# Shaping a nanobody against a sugar-phosphate isomerase

The target, an RpiB/LacA/LacB family sugar-phosphate isomerase from Levilactobacillus zymae: MLKVIVGADRLGAELKDQVRRHLLAQGIIVQDVTPDNEFDYFRAGYEVGRGVVSGEFKRGFIFGSTGMGESIVANKYAGVYCALCESTKSARLARELNNANVLALGSRLVTPDLANEMVDLFMTTPFNQGAAEDPSLDVNFKHAQATERQIVAEQQKNSTN

The starting nanobody: EVQLQASGGGLVQAGGSLRLSCAASGRTSNIAIMAWFRQAPGKEREFVTAIFWSTGSTSYTDSVKGRFTISRDNAKNTVYLEMNSLKPEDTAVYYCATAKLEYDIATPRPSSYKYWGQGTQVTVSS

This is the structural model for those sequences.
């Protein structure tokens, strides 16, 4: 059975709950890390990012007024590739081109109907697959991961001692 | 389980139009995506278009963009394919198919779809 992780700050909470109902209606298990809707974007980004990077959840969805703070926080996790999107096209391309594993949405930027469309596309769109393969996308993603490892190593050198 | 009934095919002159329909019955709550595929004689089945059941989001293969339109009727559990500006190259058996919501559905791949209709013949004469 499919499962996803969701979280929101107070301003994104209504949109999160509408998306959660949409997913539950399709038989998807939803882990809501901000269930009482009194959290800030730091907690939402942190908990969703942690659930994805641990490997427990393949995809996560975070909601704020714009989603920007949530995306910034989630992207601090190595292995989280969070895309802040405002359209069905950008949500699909974040999967197709960049293998994003977290989608950030803003309640001031998208309607619930548009959010549900974006979420469905983000769930179902494979990275660089389907019928056609472009080897440069795989190579580019591996380079992004290698760059990420380099950044992490540099940051550990600066903070350890 | 889901049963699909495709209809609306026929013979039409180049430049003409047809409307196909695909009615779903059974456990339709499991449907996430409805798609049309086509198969010309001696060729492999190819993707034409798809629509998300709950949201109405669509995708199209390049050769039909601007000419074909997929739509749905929520009340009838039916999808339609409006085919305009038909060309002899569109001649094929057209199949509808469904998939449930899953991670990473390869929408243009026939293997992504569990339930298939029987097909309806479209013939475009020059």
């Amino acid at each position: 059975m499919l499962k996803v992780i969701v979280g929101a700050d107070r301003l994104g909470a209504e949109l999160k709950d509408q998306v959660r109902r949409h997913l539950l209606a399709q038989g998807i298990i939803v882990q809501d890390v901000t269930p009482d809707n009194e959290f800030d974007y730091f907690r939402a980004g942190y908990e969703v990012g942690r659930g994805v990077v641990s490997g427990e959840f393949k995809r996560g969805f975070i909601f704020g007024s714009t989603g920007m703070g949530e995306s910034i926080v989630a992207n601090k996790y190595a292995g989280v590739y969070c895309a802040l999107c405002e359209s069905t096209k950008s949500a699909r391309l974040a999967r197709e081109l960049n293998n994003a594993n977290v989608l950030a949405l803003g309640s001031r930027l998208v309607t619930p109907d548009l959010a549900n469309e974006m979420v469905d596309l983000f769930m179902t769109t494979p990275f660089n697959q389907g019928a056609a393969e472009d080897p440069s996308l795989d190579v580019n993603f591996k380079h992004a991961q290698a760059t990420e490892r380099q950044i992490v190593a540099e940051q550990q050198k600066n903070s350890t001692n | 389980e889901v049963q699909l009934q495709a209809s609306g095919g026929g013979l039409v002159q180049a430049g003409g139009s047809l409307r196909l329909s695909c009615a779903a019955s059974g456990r339709t709550s499991n449907i996430a995506i409805m798609a049309w595929f086509r198969q010309a004689p001696g060729k492999e089945r190819e993707f034409v278009t798809a629509i998300f059941w709950s949201t109405g989001s669509t995708s199209y293969t390049d050769s039909v963009k601007g000419r074909f339109t997929i739509s749905r009727d929520n009340a009838k559990n039916t999808v339609y394919l409006e085919m305009n500006s038909l060309k002899p190259e569109d001649t094929a058996v057209y199949y509808c198919a469904t998939a449930k919501l899953e991670y990473d559905i390869a929408t243009p791949r026939p293997s992504s779809y569990k339930y298939w209709g029987q097909g309806t013949q479209v013939t475009v004469s020059s």

The site spans the target's helical stretches at His22 to Gln26 and Asn116 to Thr124, with nearby strand and loop residues, including the basic Lys58 and Arg59, and Arg95 on another helix. Numbering is sequential along each chain, not an antibody scheme. All structures and effects here are computed, not measured.

Every swap is in the nanobody, and each mutant is built on and compared with the best design so far.

## CDR3 and the edge of CDR2

Would T55S/Y103E impair recognition of the target? Yes, it is predicted to. In CDR2, Thr55 rests against the target's Asn116 and Glu117. In CDR3, Tyr103 lies against the target's Leu2, Lys58, Arg59 and Met123 and hydrogen-bonds to its Lys3 backbone. The mutant has no reliable docked position, and either swap could be responsible.

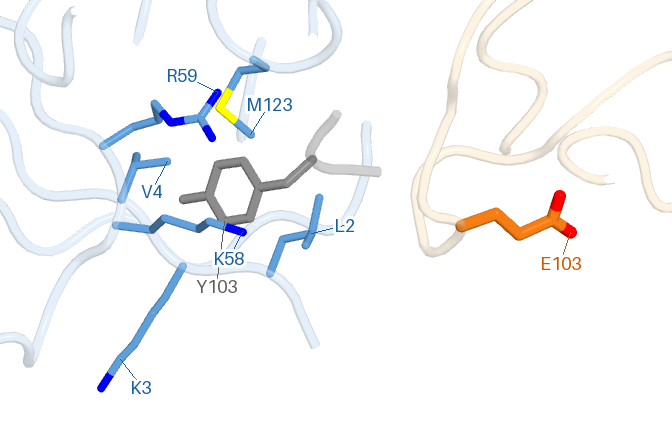
Y103E overlaid on the earlier pose near Leu2, Lys58, Arg59 and Met123, with the old side chain gray, the new one orange and target residues blue. Only one of the repeated predictions is pictured each time, with dashes for its possible hydrogen bonds; the description keeps to bonds found in a majority of the models.

Before we order D104Y, does it hurt binding? Yes, predicted binding suffers. Asp104 in CDR3 forms salt bridges with the target's Arg59 and Arg95, touches its Pro126 and bonds backbone to backbone with its Met123. Tyrosine brings bulk and removes the negative charge, which may explain why the complex becomes uncertain.

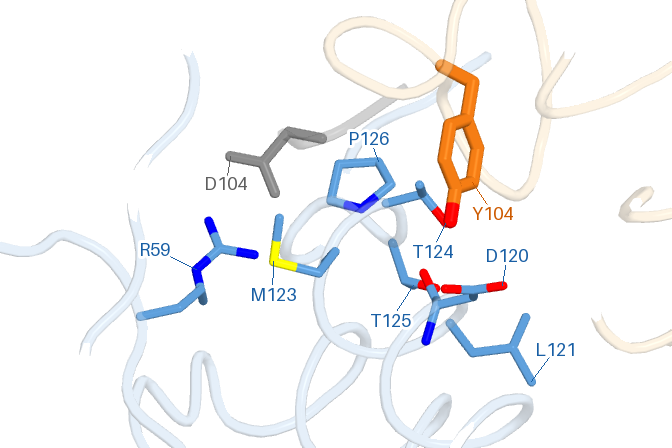
D104Y overlaid on the earlier pose near the target's Arg59, Met123 and Pro126.

Is complex formation favoured or disfavoured by Y103D? Disfavoured in the prediction, with no dependable pose. An acid might seem suited to the target's Lys58 and Arg59, but short aspartate probably cannot replace the ring's packing against them, Leu2 and Met123.

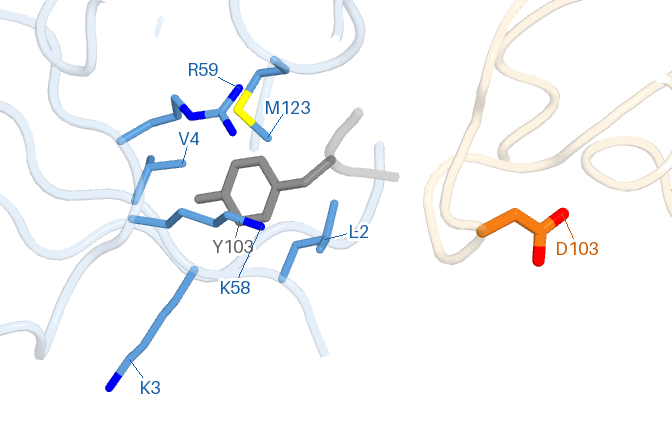
Y103D overlaid on the earlier pose near the target's Leu2, Lys58, Arg59 and Met123.

Is it true that S57N would impair recognition? True, as modelled. Ser57 in CDR2 only grazes the target's Glu117, yet with the larger asparagine the nanobody's placement is unresolved. So light a contact does not explain the loss.

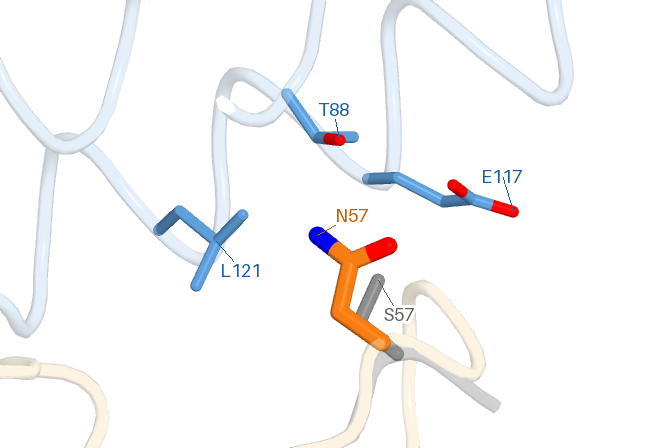
S57N overlaid on the earlier pose near the target's Glu117 and Leu121.

Would ordering D104W cost us binding? Yes, it is expected to, and no clear pose emerges. Like tyrosine, tryptophan offers a ring where aspartate pairs with the target's Arg59 and Arg95, and aromatic surface seems a poor substitute for charge.

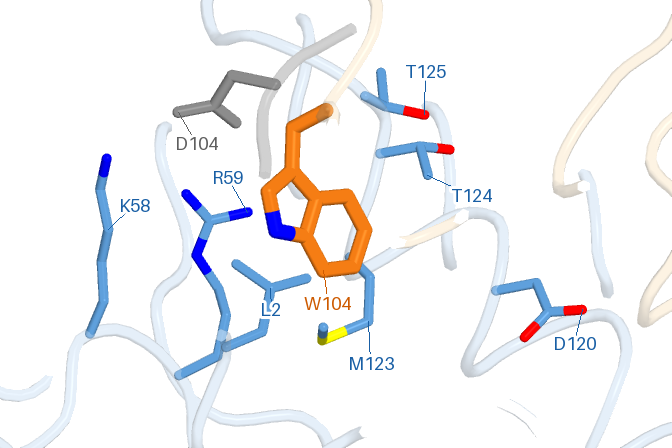
D104W overlaid on the earlier pose near the target's Lys58, Arg59 and Met123.

Does I105Y favour or disfavour the complex? It disfavours the computed complex. Ile105 in CDR3 packs against the target's Thr124, and their backbones share a hydrogen bond. The tyrosine mutant cannot be placed with confidence, perhaps because a long, rigid ring disturbs that close approach.

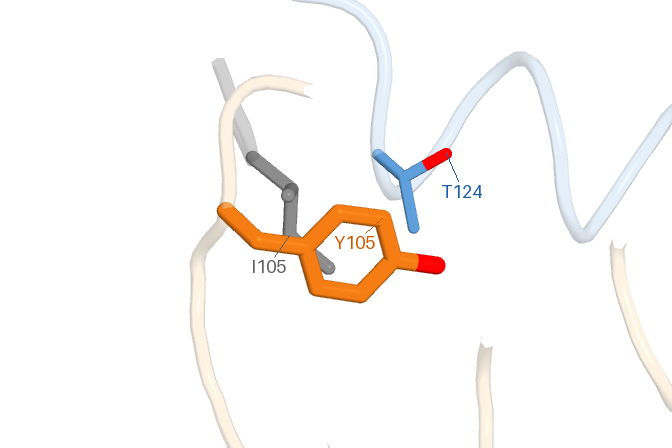
I105Y overlaid on the earlier pose beside the target's Thr124.

Would L101M impair recognition? No, predicted recognition improves. Leu101 in CDR3 touches the target's Gln26 and Ile28. Methionine keeps Gln26, leaves Ile28 and reaches the target's Asp120 and Thr124, suggesting that a flexible, unbranched chain fits better against that helix. This mutant becomes the best design so far.

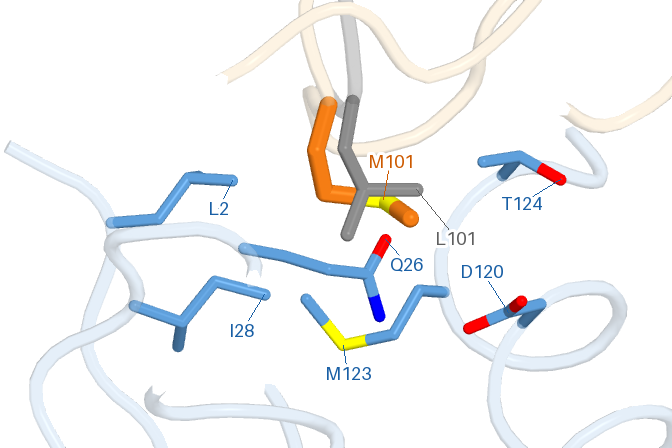
L101M among the target's Gln26, Ile28, Asp120 and Thr124.

## CDR1 and neighbouring CDR2

Before I31R goes on the order sheet, does it hurt binding? No, it helps in the prediction. Neither isoleucine nor arginine at this CDR1 position makes a lasting contact with the target, so the contacts leave the gain unexplained. Arg31 is carried forward alongside Met101.

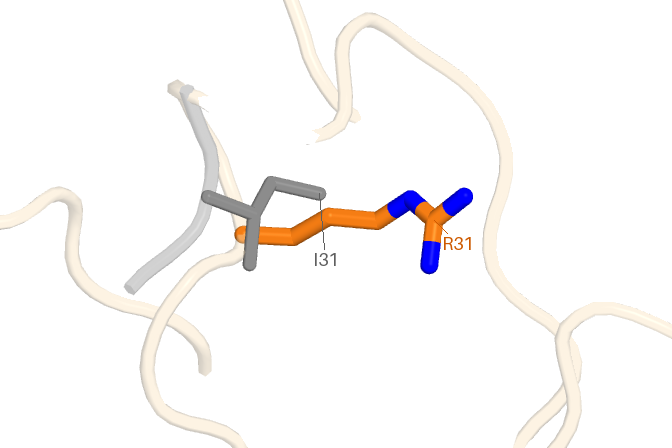
I31R, with no target residue close enough to be drawn.

Is complex formation favoured or disfavoured by T55R? Strongly disfavoured, by prediction. Compact Thr55 sits against the target's Asn116 and Glu117. Arginine could in principle pair with that glutamate, but no convincing pose results, possibly because it is too long for the space.

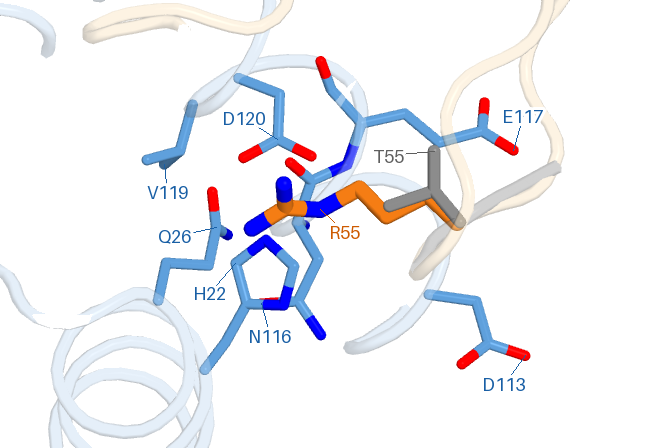
T55R overlaid on the earlier pose near the target's Asn116, Glu117 and Asp120.

True or false: would S29N impair recognition? True, and the predicted loss is large. Ser29 in CDR1 has no persistent target contact, yet the asparagine mutant lacks a trustworthy pose. The contacts offer no reason, though a change in loop shape is conceivable.

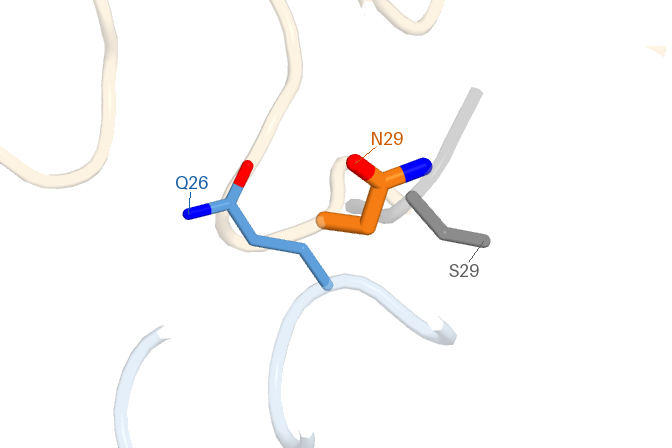
S29N overlaid on the earlier pose near the target's Gln26.

## CDR3 along the target's Thr124 and Pro126

If we order I105L/T107I, does binding suffer? No, modelled binding improves. Leu105 preserves isoleucine's packing and backbone bond with the target's Thr124. Ile107 also packs there, whereas Thr107 had no regular contact, and the nanobody's Arg31 now meets the target's Leu2 and Gln26. Added nonpolar contact may help, but neither swap can be credited alone. Both are kept.

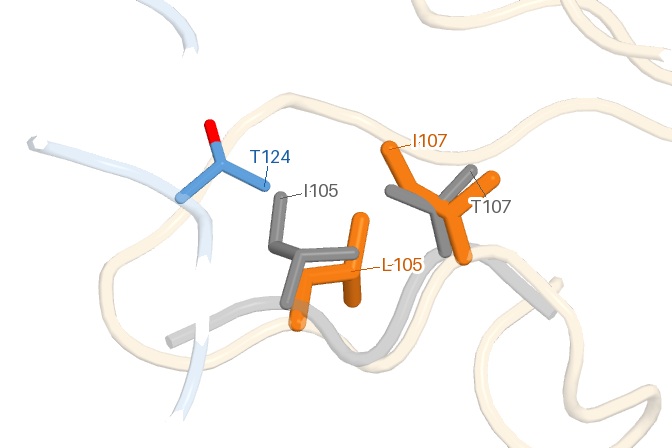
I105L/T107I beside the target's Thr124.

Does D104T favour or disfavour the complex? It is predicted to disfavour it heavily. In the best design so far, Asp104 forms salt bridges with the target's Lys58, Arg59 and Arg95 and a backbone bond with its Thr124. Threonine is small and polar, yet the pose becomes unreliable, pointing to lost charge rather than bulk alone.

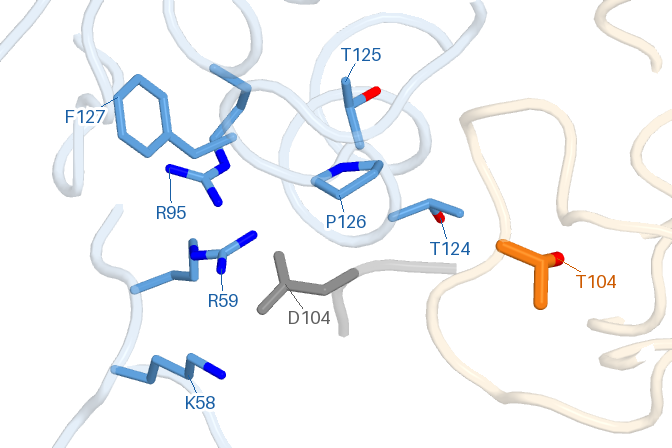
D104T overlaid on the earlier pose near the target's Lys58, Arg59 and Arg95.

Would D104W/A106W impair recognition? Yes, severely in the prediction, with no settled pose. One tryptophan removes Asp104's salt bridges, and the other replaces Ala106, which just brushes the target's Pro126 and Gln129. D104W was already unfavourable alone, so this says little about position 106.

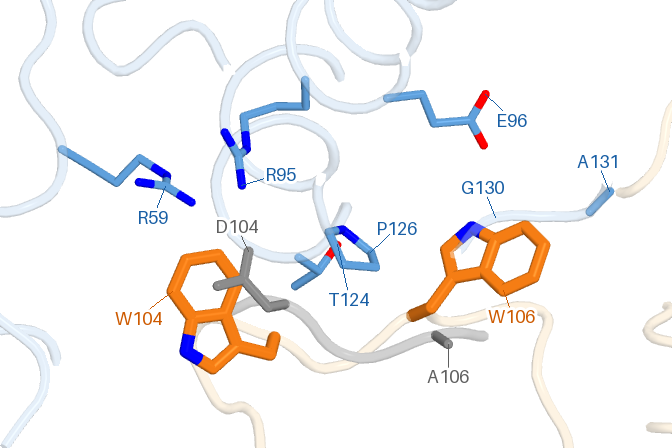
D104W/A106W near the target's Arg59, Arg95, Thr124 and Pro126.

Before we order N30L/D104L, does it hurt binding? Yes, expected binding falls sharply, and the docking is uncertain. Asn30 in CDR1 now hydrogen-bonds to the target's Ala25 backbone, while Asp104 pairs with the basic cluster. Leucine's side chain can do neither job, though the two costs cannot be separated.

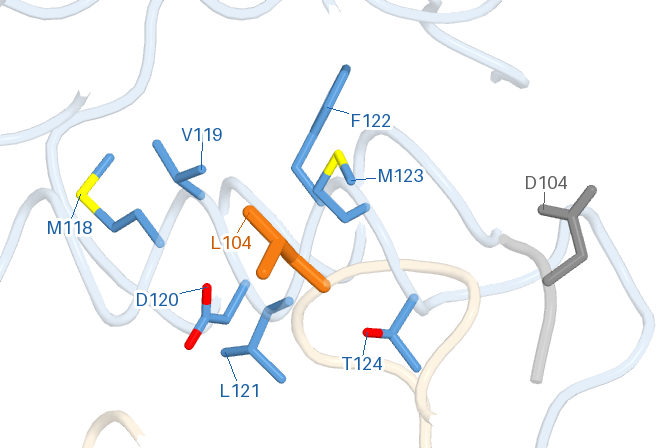
D104L overlaid on the earlier pose near the target's Met123 and Thr124.

Is complex formation favoured or disfavoured by A106N? Favoured, as computed. Like alanine, asparagine only skims the target's Pro126 and Gln129. Elsewhere, the nanobody's Ser57 gains a hydrogen bond to the target's Glu117, while its Leu105 and Ile107 stop packing against the target's Thr124. The benefit may therefore come from a small resettling of the interface. Asn106 joins the best design so far.

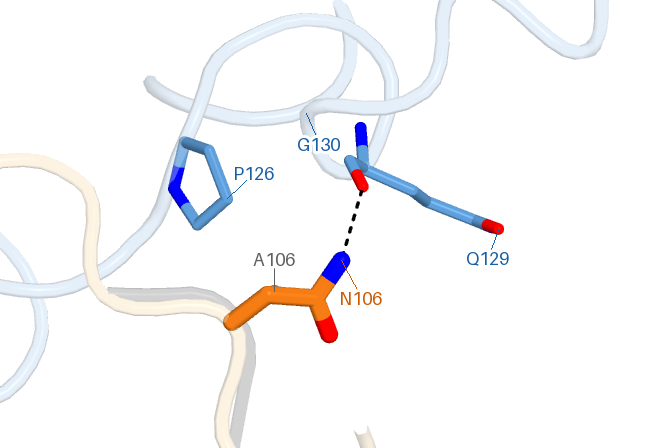
A106N beside the target's Pro126, Gln129 and Gly130.

## CDR2 at the target's Gln26 and Asp120

Is it true that S54H/R109I would impair recognition? True, with a large predicted loss. Ser54 in CDR2 hydrogen-bonds to the target's Gln26 and Asp120, whereas histidine merely grazes its Ala25. In CDR3, Arg109's faint contact with the target's Gln129 disappears with isoleucine. The pose shifts, and the nanobody's Thr55 and Ser57 lose their contacts. Crowding at position 54 is plausible, but neither swap is tested alone.

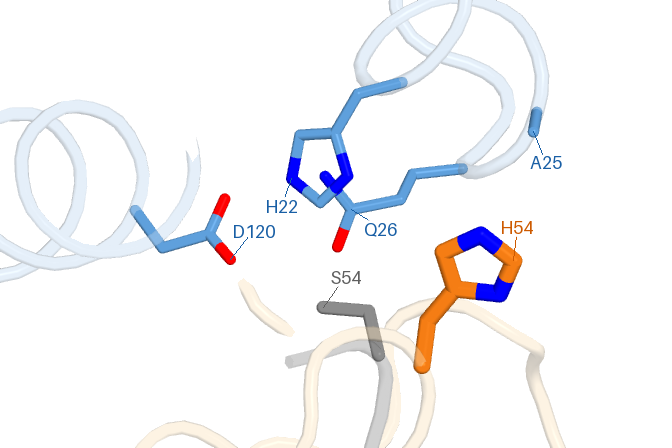
S54H near the target's His22, Ala25, Gln26 and Asp120.

Would putting R31H/S54T on order hurt binding? Yes, predicted binding weakens. His31 lacks arginine's packing on the target's Leu2 and Gln26. Thr54 keeps a hydroxyl but trades serine's hydrogen bonds for contact with the target's His22. The nanobody's Met101 and Leu105 regain packing on the target's Ile28 and Thr124, respectively, but Asn30 loses its bond to the target's Ala25, and Asp104 its backbone bond to Thr124. The lost polar contacts seem to outweigh the packing, with the blame unresolved between the swaps.

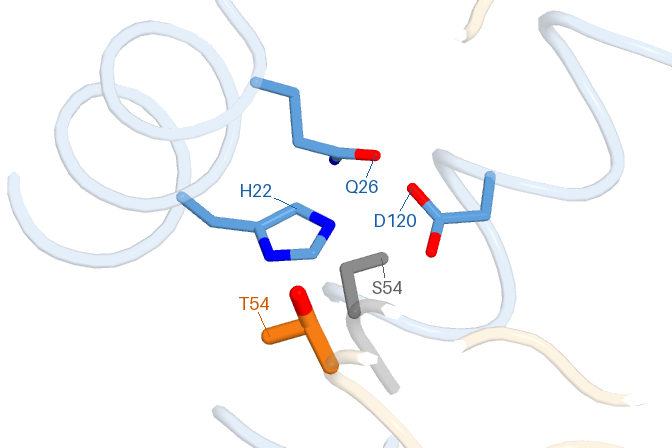
S54T near the target's His22, Gln26 and Asp120.

## What this target wants from a binder

The best design overall carries I31R/L101M/I105L/A106N/T107I. It is predicted to bind far better than the start, with a confidently modelled interface.

Its sequence: EVQLQASGGGLVQAGGSLRLSCAASGRTSNRAIMAWFRQAPGKEREFVTAIFWSTGSTSYTDSVKGRFTISRDNAKNTVYLEMNSLKPEDTAVYYCATAKMEYDLNIPRPSSYKYWGQGTQVTVSS

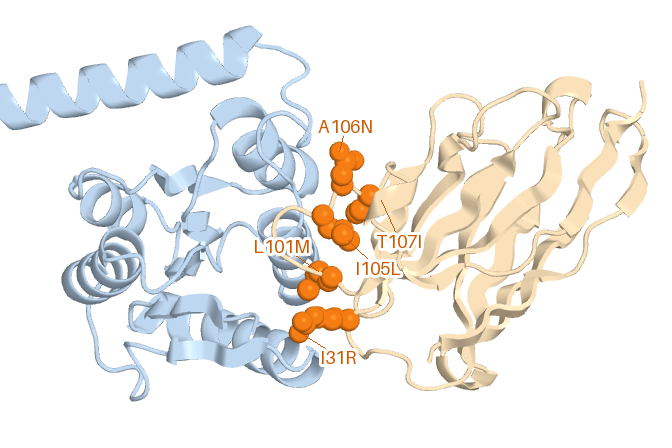
The whole final complex, with the target pale blue, the nanobody pale orange and side chains that differ from the start as orange spheres.

The predictions favour a CDR3 anchored by Asp104, whose negative charge meets the target's Lys58, Arg59 and Arg95, and Tyr103, whose ring lies against the target's Leu2, Lys58, Arg59 and Met123. The backbones of positions 104 and 105 bond to the target's helix end at Met123 and Thr124. Flexible Met101 and the unchanged aromatic Phe52 cover the target's Asp120 and Thr124. Aliphatic residues at 105 and 107 are favoured as a pair, as is polar Asn106, although it hardly contacts the target.

In CDR2, the predictions favour small hydroxyl-bearing side chains: Ser54 at the target's Gln26 and Asp120, Thr55 at its Asn116 and Glu117, and Ser57 at its Glu117. In CDR1, Asn30 supplies a hydrogen bond and Arg31 a long side chain that reaches the target's Leu2 and Gln26.

The predictions argue against neutral replacements at 104, acids at 103, tyrosine at 105 and larger side chains at 54, 55 or 57, though the evidence at 54 comes only from paired swaps. They also argue against asparagine at 29, a reminder that a position can matter without steadily touching the target.